Redesigning a minibinder for an ArnR1-like protein

The target was an ArnR1-like winged helix-turn-helix domain-containing protein from Nitrososphaeria.

Target sequence: MAAVIRSQRSESKVKAKGYRTHYDCVYDALLYLKNQPIPLTKYRISTNKHTLTSLLSNQFIKPVTNKNLILNSEYTDVPHYTISPKGIEYIKRYESLKQLFTD

Starting binder: MSRRRRRLREILRVIMSRMGNMSDAQFEVLLTLFSAYLRKINESGDGDGFSDEDYRRGIRLIRRIAQNDDEFLDYYFDFARRILRR

All the structures and binding effects described here were computed, and none was measured.

The first candidate changed phenylalanine 27 to arginine in the binder's second helix, where the ring lay against the target's Arg93 and Ser96. The result was a large predicted loss. No reliable pose emerged, perhaps because a positive charge now faced that target arginine.

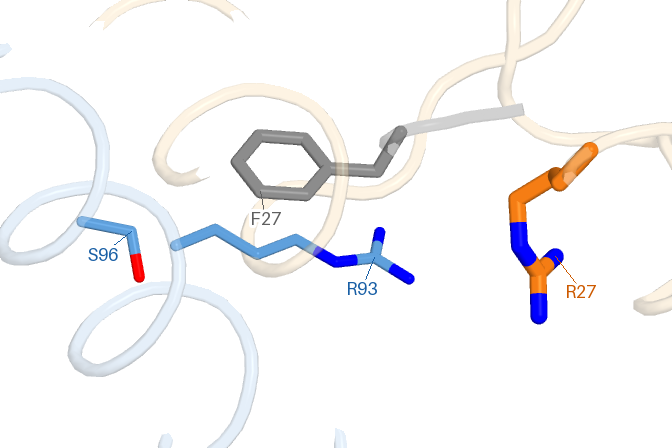
Phenylalanine 27 (old, gray) to arginine (new, orange), overlaid on the earlier pose, with target Arg93 and Ser96 in blue. Dashes in these pictures mark polar contacts in a single prediction; the text counts only contacts that most of the models share.

Next came leucine 8 to valine, at a first-helix position with no steady target contact. This brought a large predicted gain and became the incumbent. Val8 rested against the target's Phe101, suggesting that a shorter hydrophobic side chain fitted better beside that ring.

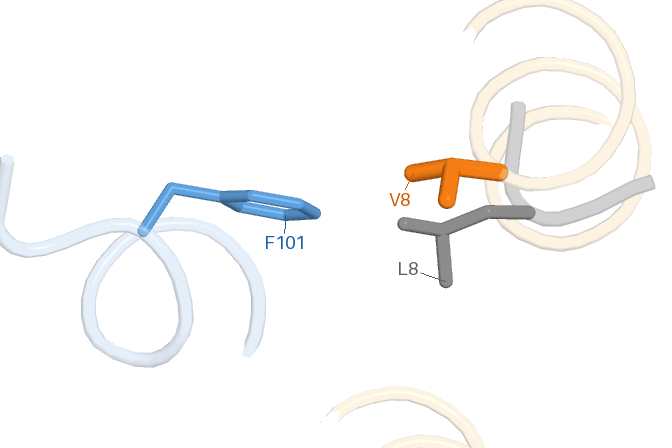
Leucine 8 to valine beside target Phe101, with the old binder overlaid on the new pose.

The binder's Gly20, also in the first helix, only grazed the target's Phe60 and Lys86. Changing glycine 20 to methionine left predicted binding about level, so the incumbent stayed. Methionine reached target Phe60, Lys86, Glu89 and Tyr90, but binder Met19 lost touch with target Leu97, possibly cancelling the benefit.

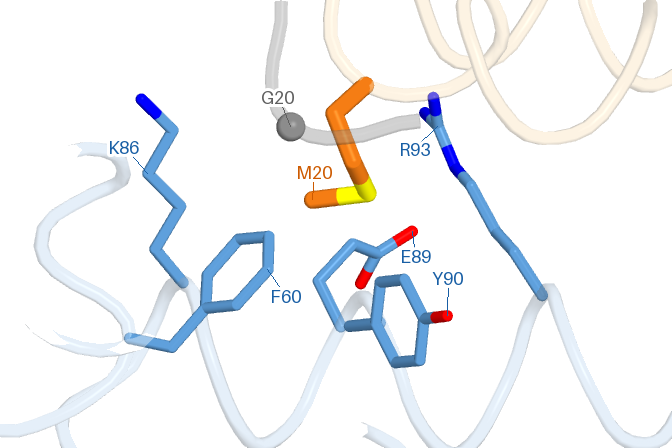
Glycine 20 to methionine among target Phe60, Lys86, Glu89 and Tyr90.

Valine 8 to phenylalanine altered the binder's contact with target Phe101. This candidate was expected to be a much weaker binder, and it could not be placed with confidence. With valine ahead of both leucine and phenylalanine, space there was probably limited.

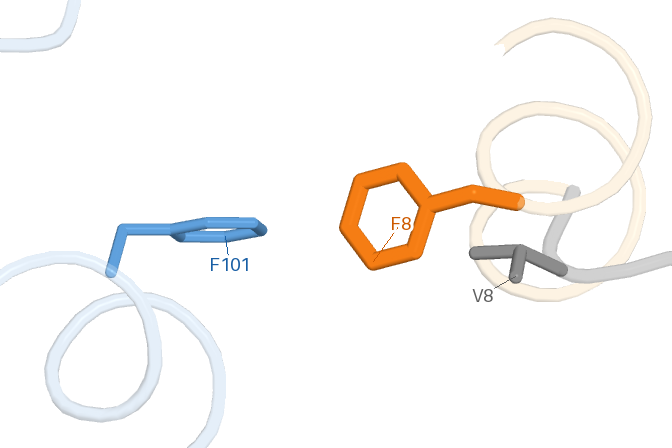
Valine 8 to phenylalanine beside target Phe101.

Three second-helix replacements came together: leucine 31 to phenylalanine, phenylalanine 34 to alanine and leucine 38 to proline. Between them, the original residues covered target Ser96, Leu97, Leu100 and Phe101. The predicted loss was large, with no dependable pose. Alanine removed a broad packing surface and proline may have disrupted the helix, though their effects could not be separated.

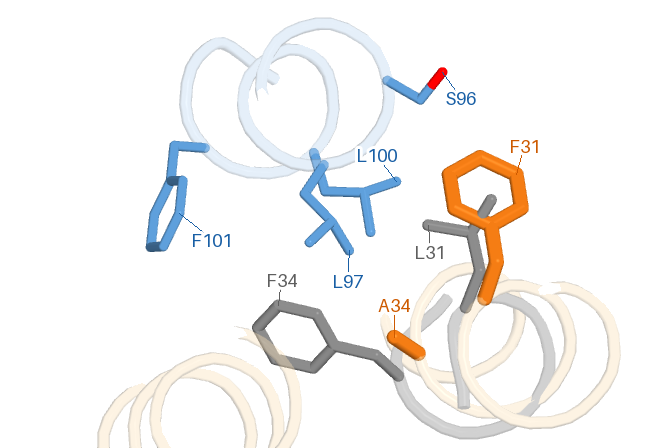
Leucine 31 to phenylalanine and phenylalanine 34 to alanine, with target Ser96, Leu97, Leu100 and Phe101.

Another candidate combined methionine 16 to leucine, serine 17 to lysine, glycine 20 to methionine and valine 29 to leucine. In the binder's first helix, Met16 touched target Tyr23, Tyr94 and Leu97, Ser17 touched target Tyr23, and Gly20 grazed target Phe60 and Lys86. Val29, in its second helix, had no steady partner. A predicted gain made this the incumbent.

Leu16 and Lys17 kept their predecessors' contacts, Leu29 made none, and Met20 spread across target Phe60, Lys86, Glu89 and Tyr90. Binder Met19 and Phe27 lost target Leu97 and Ser96, respectively. Since Met20 alone had been neutral, the gain presumably involved the other replacements.

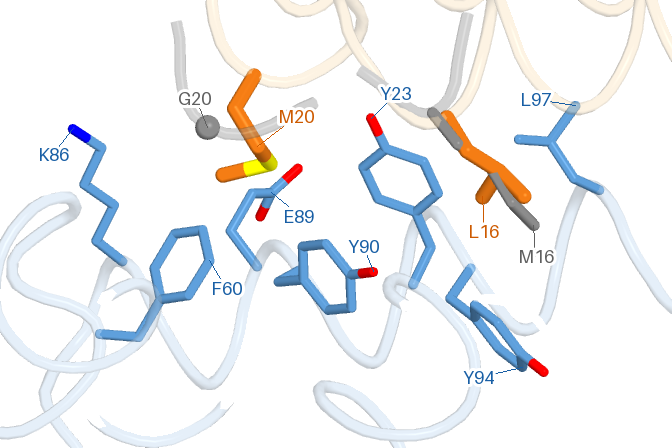
Methionine 16 to leucine and glycine 20 to methionine, with target residues including Tyr23, Phe60, Tyr90 and Tyr94.

Leucine 12 to threonine changed a first-helix residue lying against target Leu97 and Phe101. Predicted binding hardly moved, and the replacement was not kept. Threonine held only the Leu97 contact, so a large hydrophobic side chain seemed dispensable here.

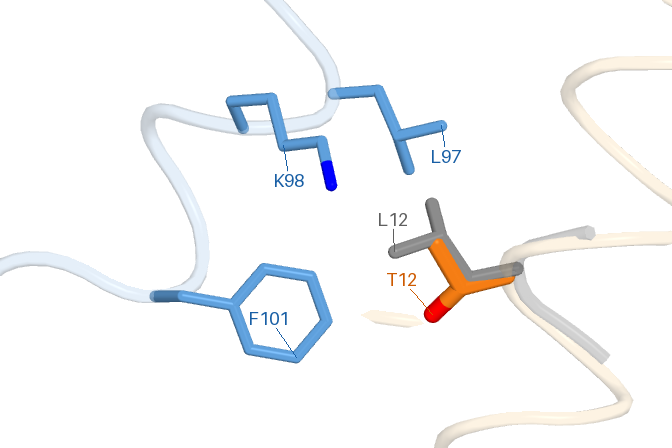
Leucine 12 to threonine near target Leu97, Lys98 and Phe101.

The second helix then received aspartate 24 to valine, leucine 31 to glycine, serine 35 to leucine and leucine 38 to phenylalanine. Asp24 had formed a salt bridge with target Arg93, near the like-charged target Glu89, while the others covered target Ser96, Leu97, Leu100 and Phe101. The set was expected to hurt badly. Val24 and Gly31 scarcely reached the target, while Leu35 met its Leu100 and Phe38 only its Phe101. The missing salt bridge and thinner packing were plausible causes.

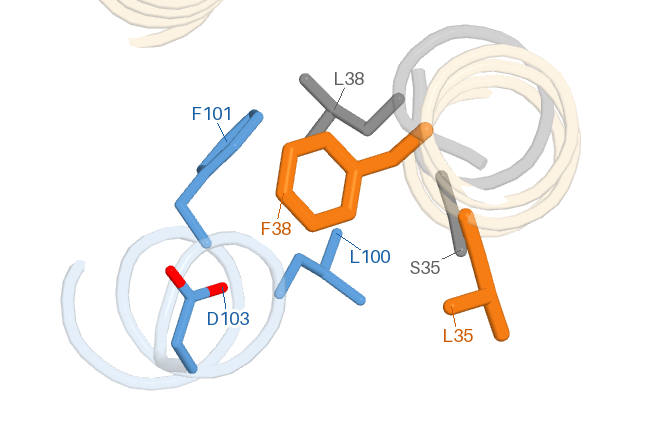
Leucine 38 to phenylalanine and serine 35 to leucine, near target Leu100, Phe101 and Asp103.

Leucine 33 to valine, leucine 38 to isoleucine and glutamate 43 to glycine in the second helix accompanied alanine 80 to leucine in the fourth. Only Leu38 had steady partners, target Leu100 and Phe101. This candidate was expected to be a weaker binder. Isoleucine kept both partners, so the contacts did not explain the loss.

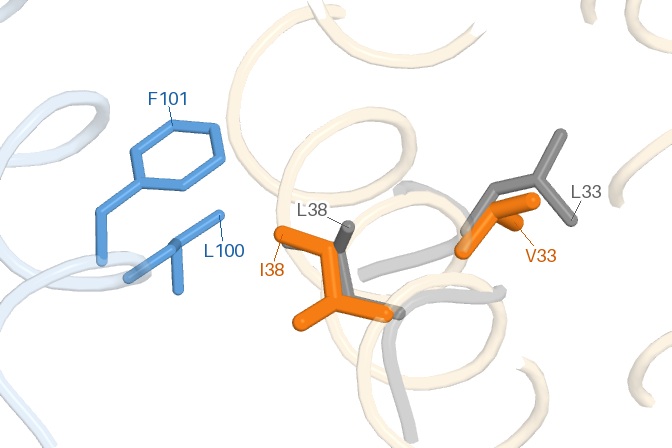
Leucine 38 to isoleucine and leucine 33 to valine, with target Leu100 and Phe101.

Phenylalanine 27 to glutamate replaced a ring that now rested on target Arg93 and Leu97. A large predicted loss followed, and the pose was uncertain. With both charges faring poorly here, the position appeared to need nonpolar packing.

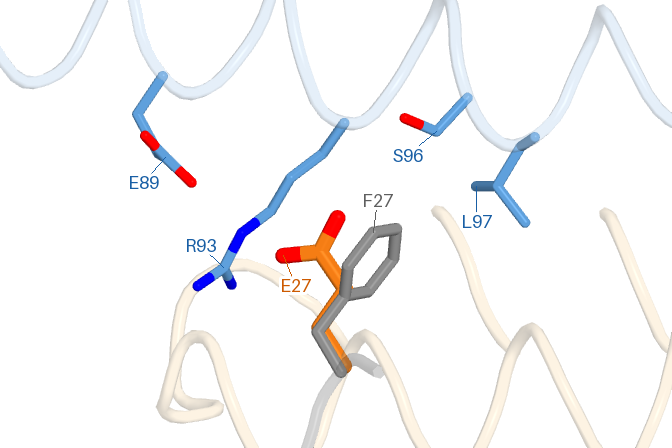
Phenylalanine 27 to glutamate, overlaid on the earlier pose near target Glu89, Arg93, Ser96 and Leu97.

The next candidate carried phenylalanine 27 to leucine, leucine 31 to tyrosine, phenylalanine 34 to tryptophan and serine 35 to lysine. This face of the second helix had met target Arg93, Ser96, Leu97, Leu100 and Phe101. Together the replacements were expected to hurt. Tyr31 added target Leu100 and Lys35 retained it, but Leu27 kept only target Arg93 and Trp34 had no steady contact. The lost packing may have outweighed the addition.

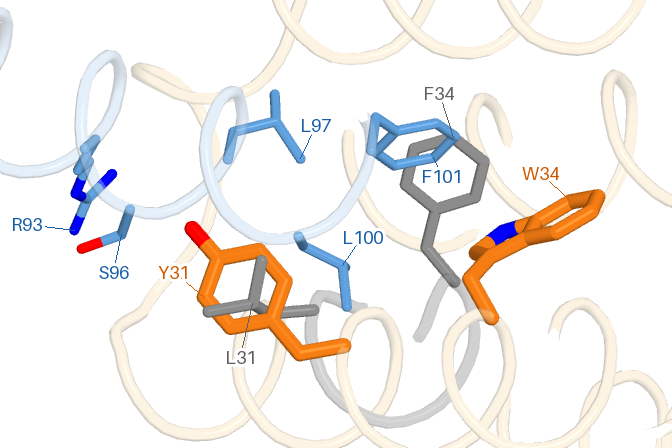
Leucine 31 to tyrosine and phenylalanine 34 to tryptophan, with target Ser96, Leu97, Leu100 and Phe101.

In the binder's first helix, Met19 nestled against target Tyr90, Arg93 and Tyr94, with a backbone hydrogen bond to that arginine. Changing methionine 19 to tyrosine gave a large predicted loss. No convincing pose remained, possibly because a rigid ring could not fit where the flexible chain had lain.

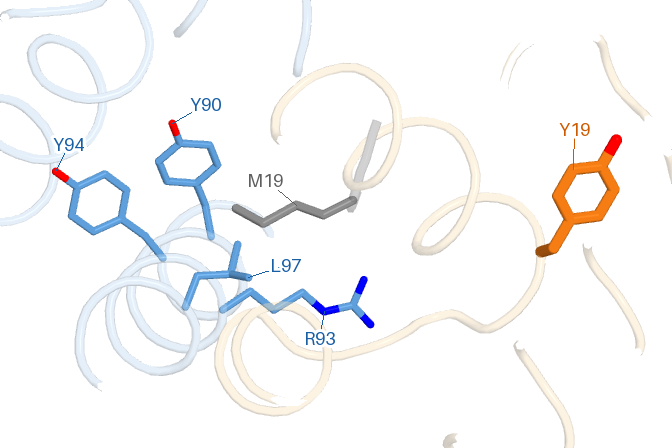
Methionine 19 to tyrosine, overlaid on the earlier pose near target Tyr90, Arg93, Tyr94 and Leu97.

Lysine 17 to arginine and methionine 20 to threonine came with aspartate 54 to isoleucine in the third helix. Lys17 had touched target Tyr23, Met20 had covered the target patch around Phe60 and Tyr90, and Asp54 had no steady partner. The expectation was a far weaker binder. The pose shifted, none of the new residues held a contact, and binder Leu16 lost target Tyr94. The first helix seemed to have been unseated, though no single replacement could be blamed.

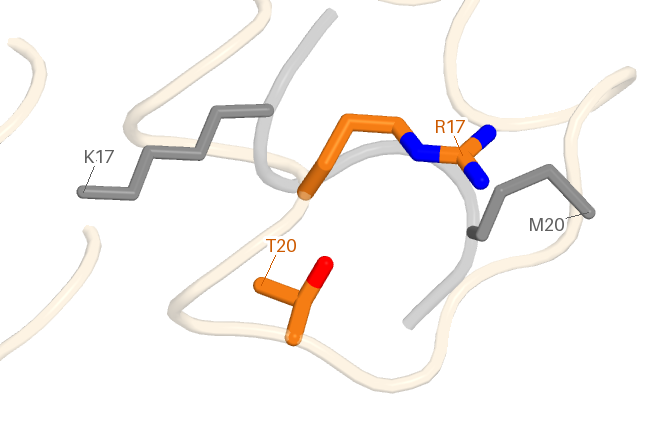
Methionine 20 to threonine and lysine 17 to arginine, with the old binder overlaid on the new pose.

Then came leucine 12 to phenylalanine, isoleucine 15 to tyrosine, methionine 22 to phenylalanine and leucine 31 to methionine. Binder Met22, in a loop, made a backbone hydrogen bond to target Arg93, and the other three converged on target Leu97. The predicted loss was large. The binder found no clear placement, perhaps because the new rings crowded that leucine.

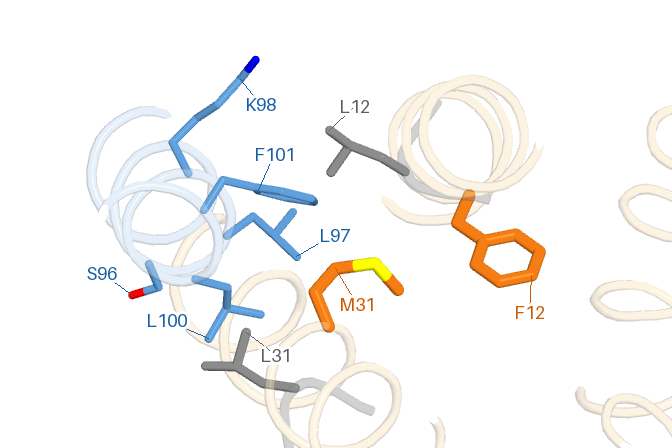
Leucine 12 to phenylalanine and leucine 31 to methionine, overlaid on the earlier pose near target Ser96, Leu97 and Phe101.

Leucine 12 to threonine returned alongside arginine 13 to glutamate and isoleucine 65 to methionine. Leu12 had touched target Leu97 and Phe101, its neighbor Arg13 had brushed target Thr21 and Tyr23, and Ile65, in the binder's third helix, had no steady contact. The combination was expected to help and became the incumbent. Thr12 kept target Leu97, Glu13 settled against target Thr21, and Met65 stayed off the interface. Threonine alone had been neutral, so Glu13 was a plausible contributor, although Met65 could not be excluded.

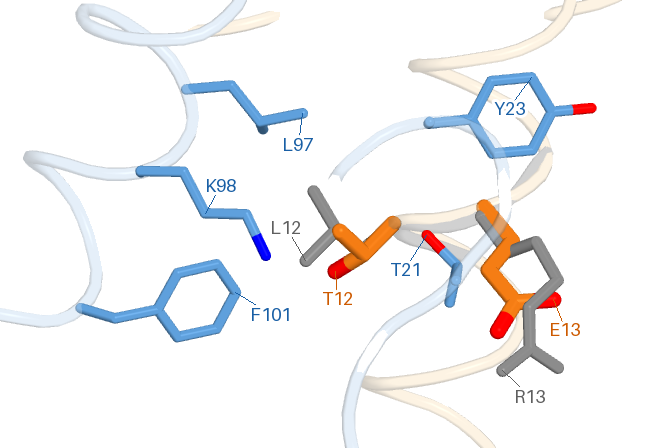
Leucine 12 to threonine and arginine 13 to glutamate, with target Thr21, Tyr23, Leu97 and Phe101.

Methionine 20 to leucine changed the residue covering target Phe60, Lys86, Glu89 and Tyr90. Predicted binding was essentially unchanged, and methionine stayed. Leucine reached the same partners, suggesting that either hydrophobic chain suited the patch.

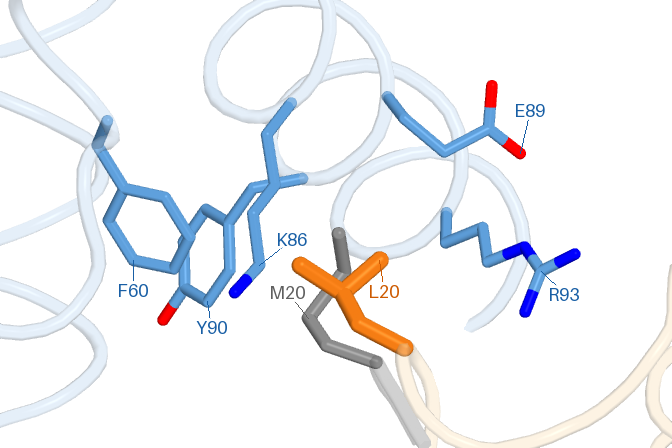
Methionine 20 to leucine among target Phe60, Lys86, Glu89 and Tyr90.

Leucine 16 to aspartate, lysine 17 to phenylalanine and methionine 22 to glutamate were tried together. Leu16 had lain against target Tyr23, Tyr94 and Leu97, Lys17 shared that Tyr23, and Met22 hydrogen-bonded to target Arg93. These replacements were expected to hurt greatly. There was no trustworthy pose, and burying aspartate's charge among hydrophobic side chains was one likely cost.

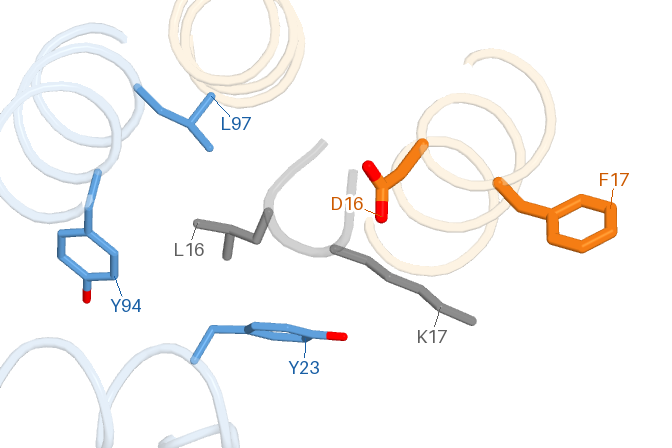
Lysine 17 to phenylalanine and leucine 16 to aspartate, overlaid on the earlier pose near target Tyr23, Tyr94 and Leu97.

Leucine 16 to tyrosine and methionine 22 to glutamine revisited two of those contacts, joined by leucine 31 to valine, where leucine had met target Ser96 and Leu97. The outcome was a large predicted loss. Tyr16 and Gln22 preserved their contacts, but Val31 only skimmed the target. Binder Lys17 lost target Tyr23, while binder Phe27 gained target Ser96 and Leu97. Valine may have been too short, or tyrosine too bulky.

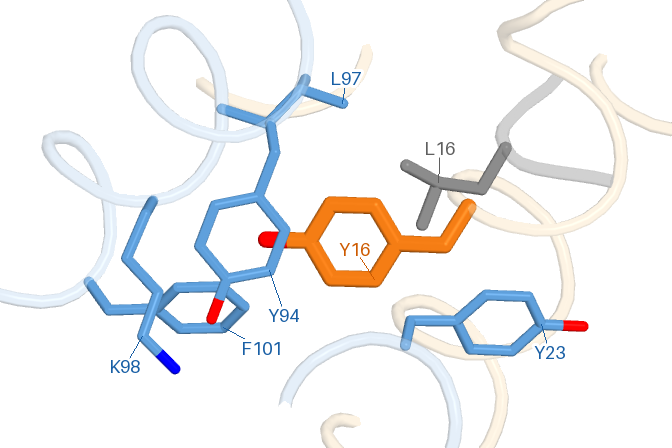
Leucine 16 to tyrosine among target Tyr23, Tyr94 and Leu97.

Isoleucine 15 to aspartate, lysine 17 to tryptophan and methionine 20 to asparagine altered first-helix contacts with the target's Leu97, Tyr23 and Phe60 patch, respectively. This candidate was expected to be a much weaker binder. Its placement was unresolved, plausibly because aspartate put a charge against the target's leucine.

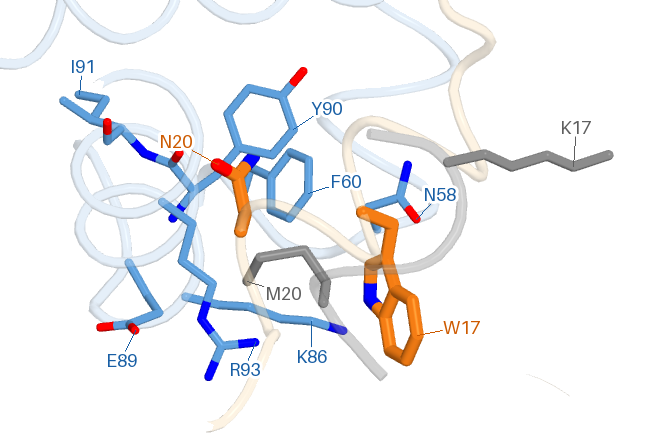
Methionine 20 to asparagine and lysine 17 to tryptophan, overlaid on the earlier pose near target Phe60, Lys86, Glu89 and Tyr90.

The best design therefore carried Val8, Thr12, Glu13, Leu16, Lys17, Met20, Leu29 and Met65. It had a confidently modelled interface and was expected to be a far stronger binder than the starting design.

Final binder: MSRRRRRVREITEVILKRMMNMSDAQFELLLTLFSAYLRKINESGDGDGFSDEDYRRGIRLIRRMAQNDDEFLDYYFDFARRILRR

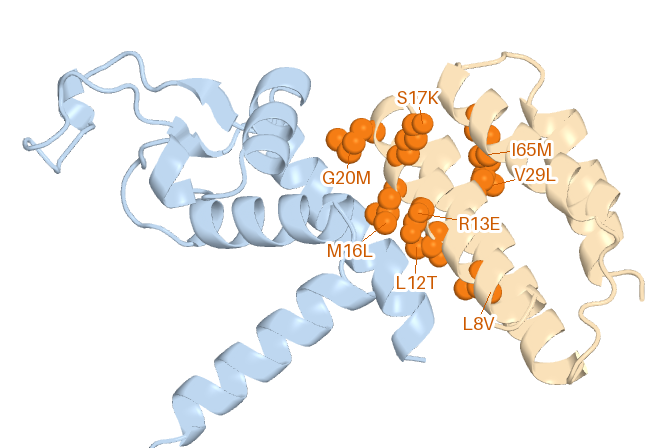
The final complex, with the target pale blue, the binder pale orange and side chains that differ from the start as orange spheres.

Overall, the predictions favored two binder helices presenting closely fitted hydrophobic side chains to the target's Tyr23 and its helix from Tyr90 to Phe101. On the binder's first helix, that meant compact Val8, the only replacement to give a gain alone, with aliphatic Ile15 and Leu16 and flexible Met19. Position 12 accepted leucine or threonine, and position 20 accepted glycine, methionine or leucine. On its second helix, they favored keeping aromatic Phe27 and Phe34 with Leu31 and Leu38, while binder Asp24 and Met22 held target Arg93 through a salt bridge and a backbone hydrogen bond.

The predictions disfavored a charge at binder position 27 and aromatic rings at 8 or 19. Less certainly, since these replacements came in groups, they also argued against aspartate at 15 or 16, smaller side chains at 31 or 34, and proline or glycine within the second helix.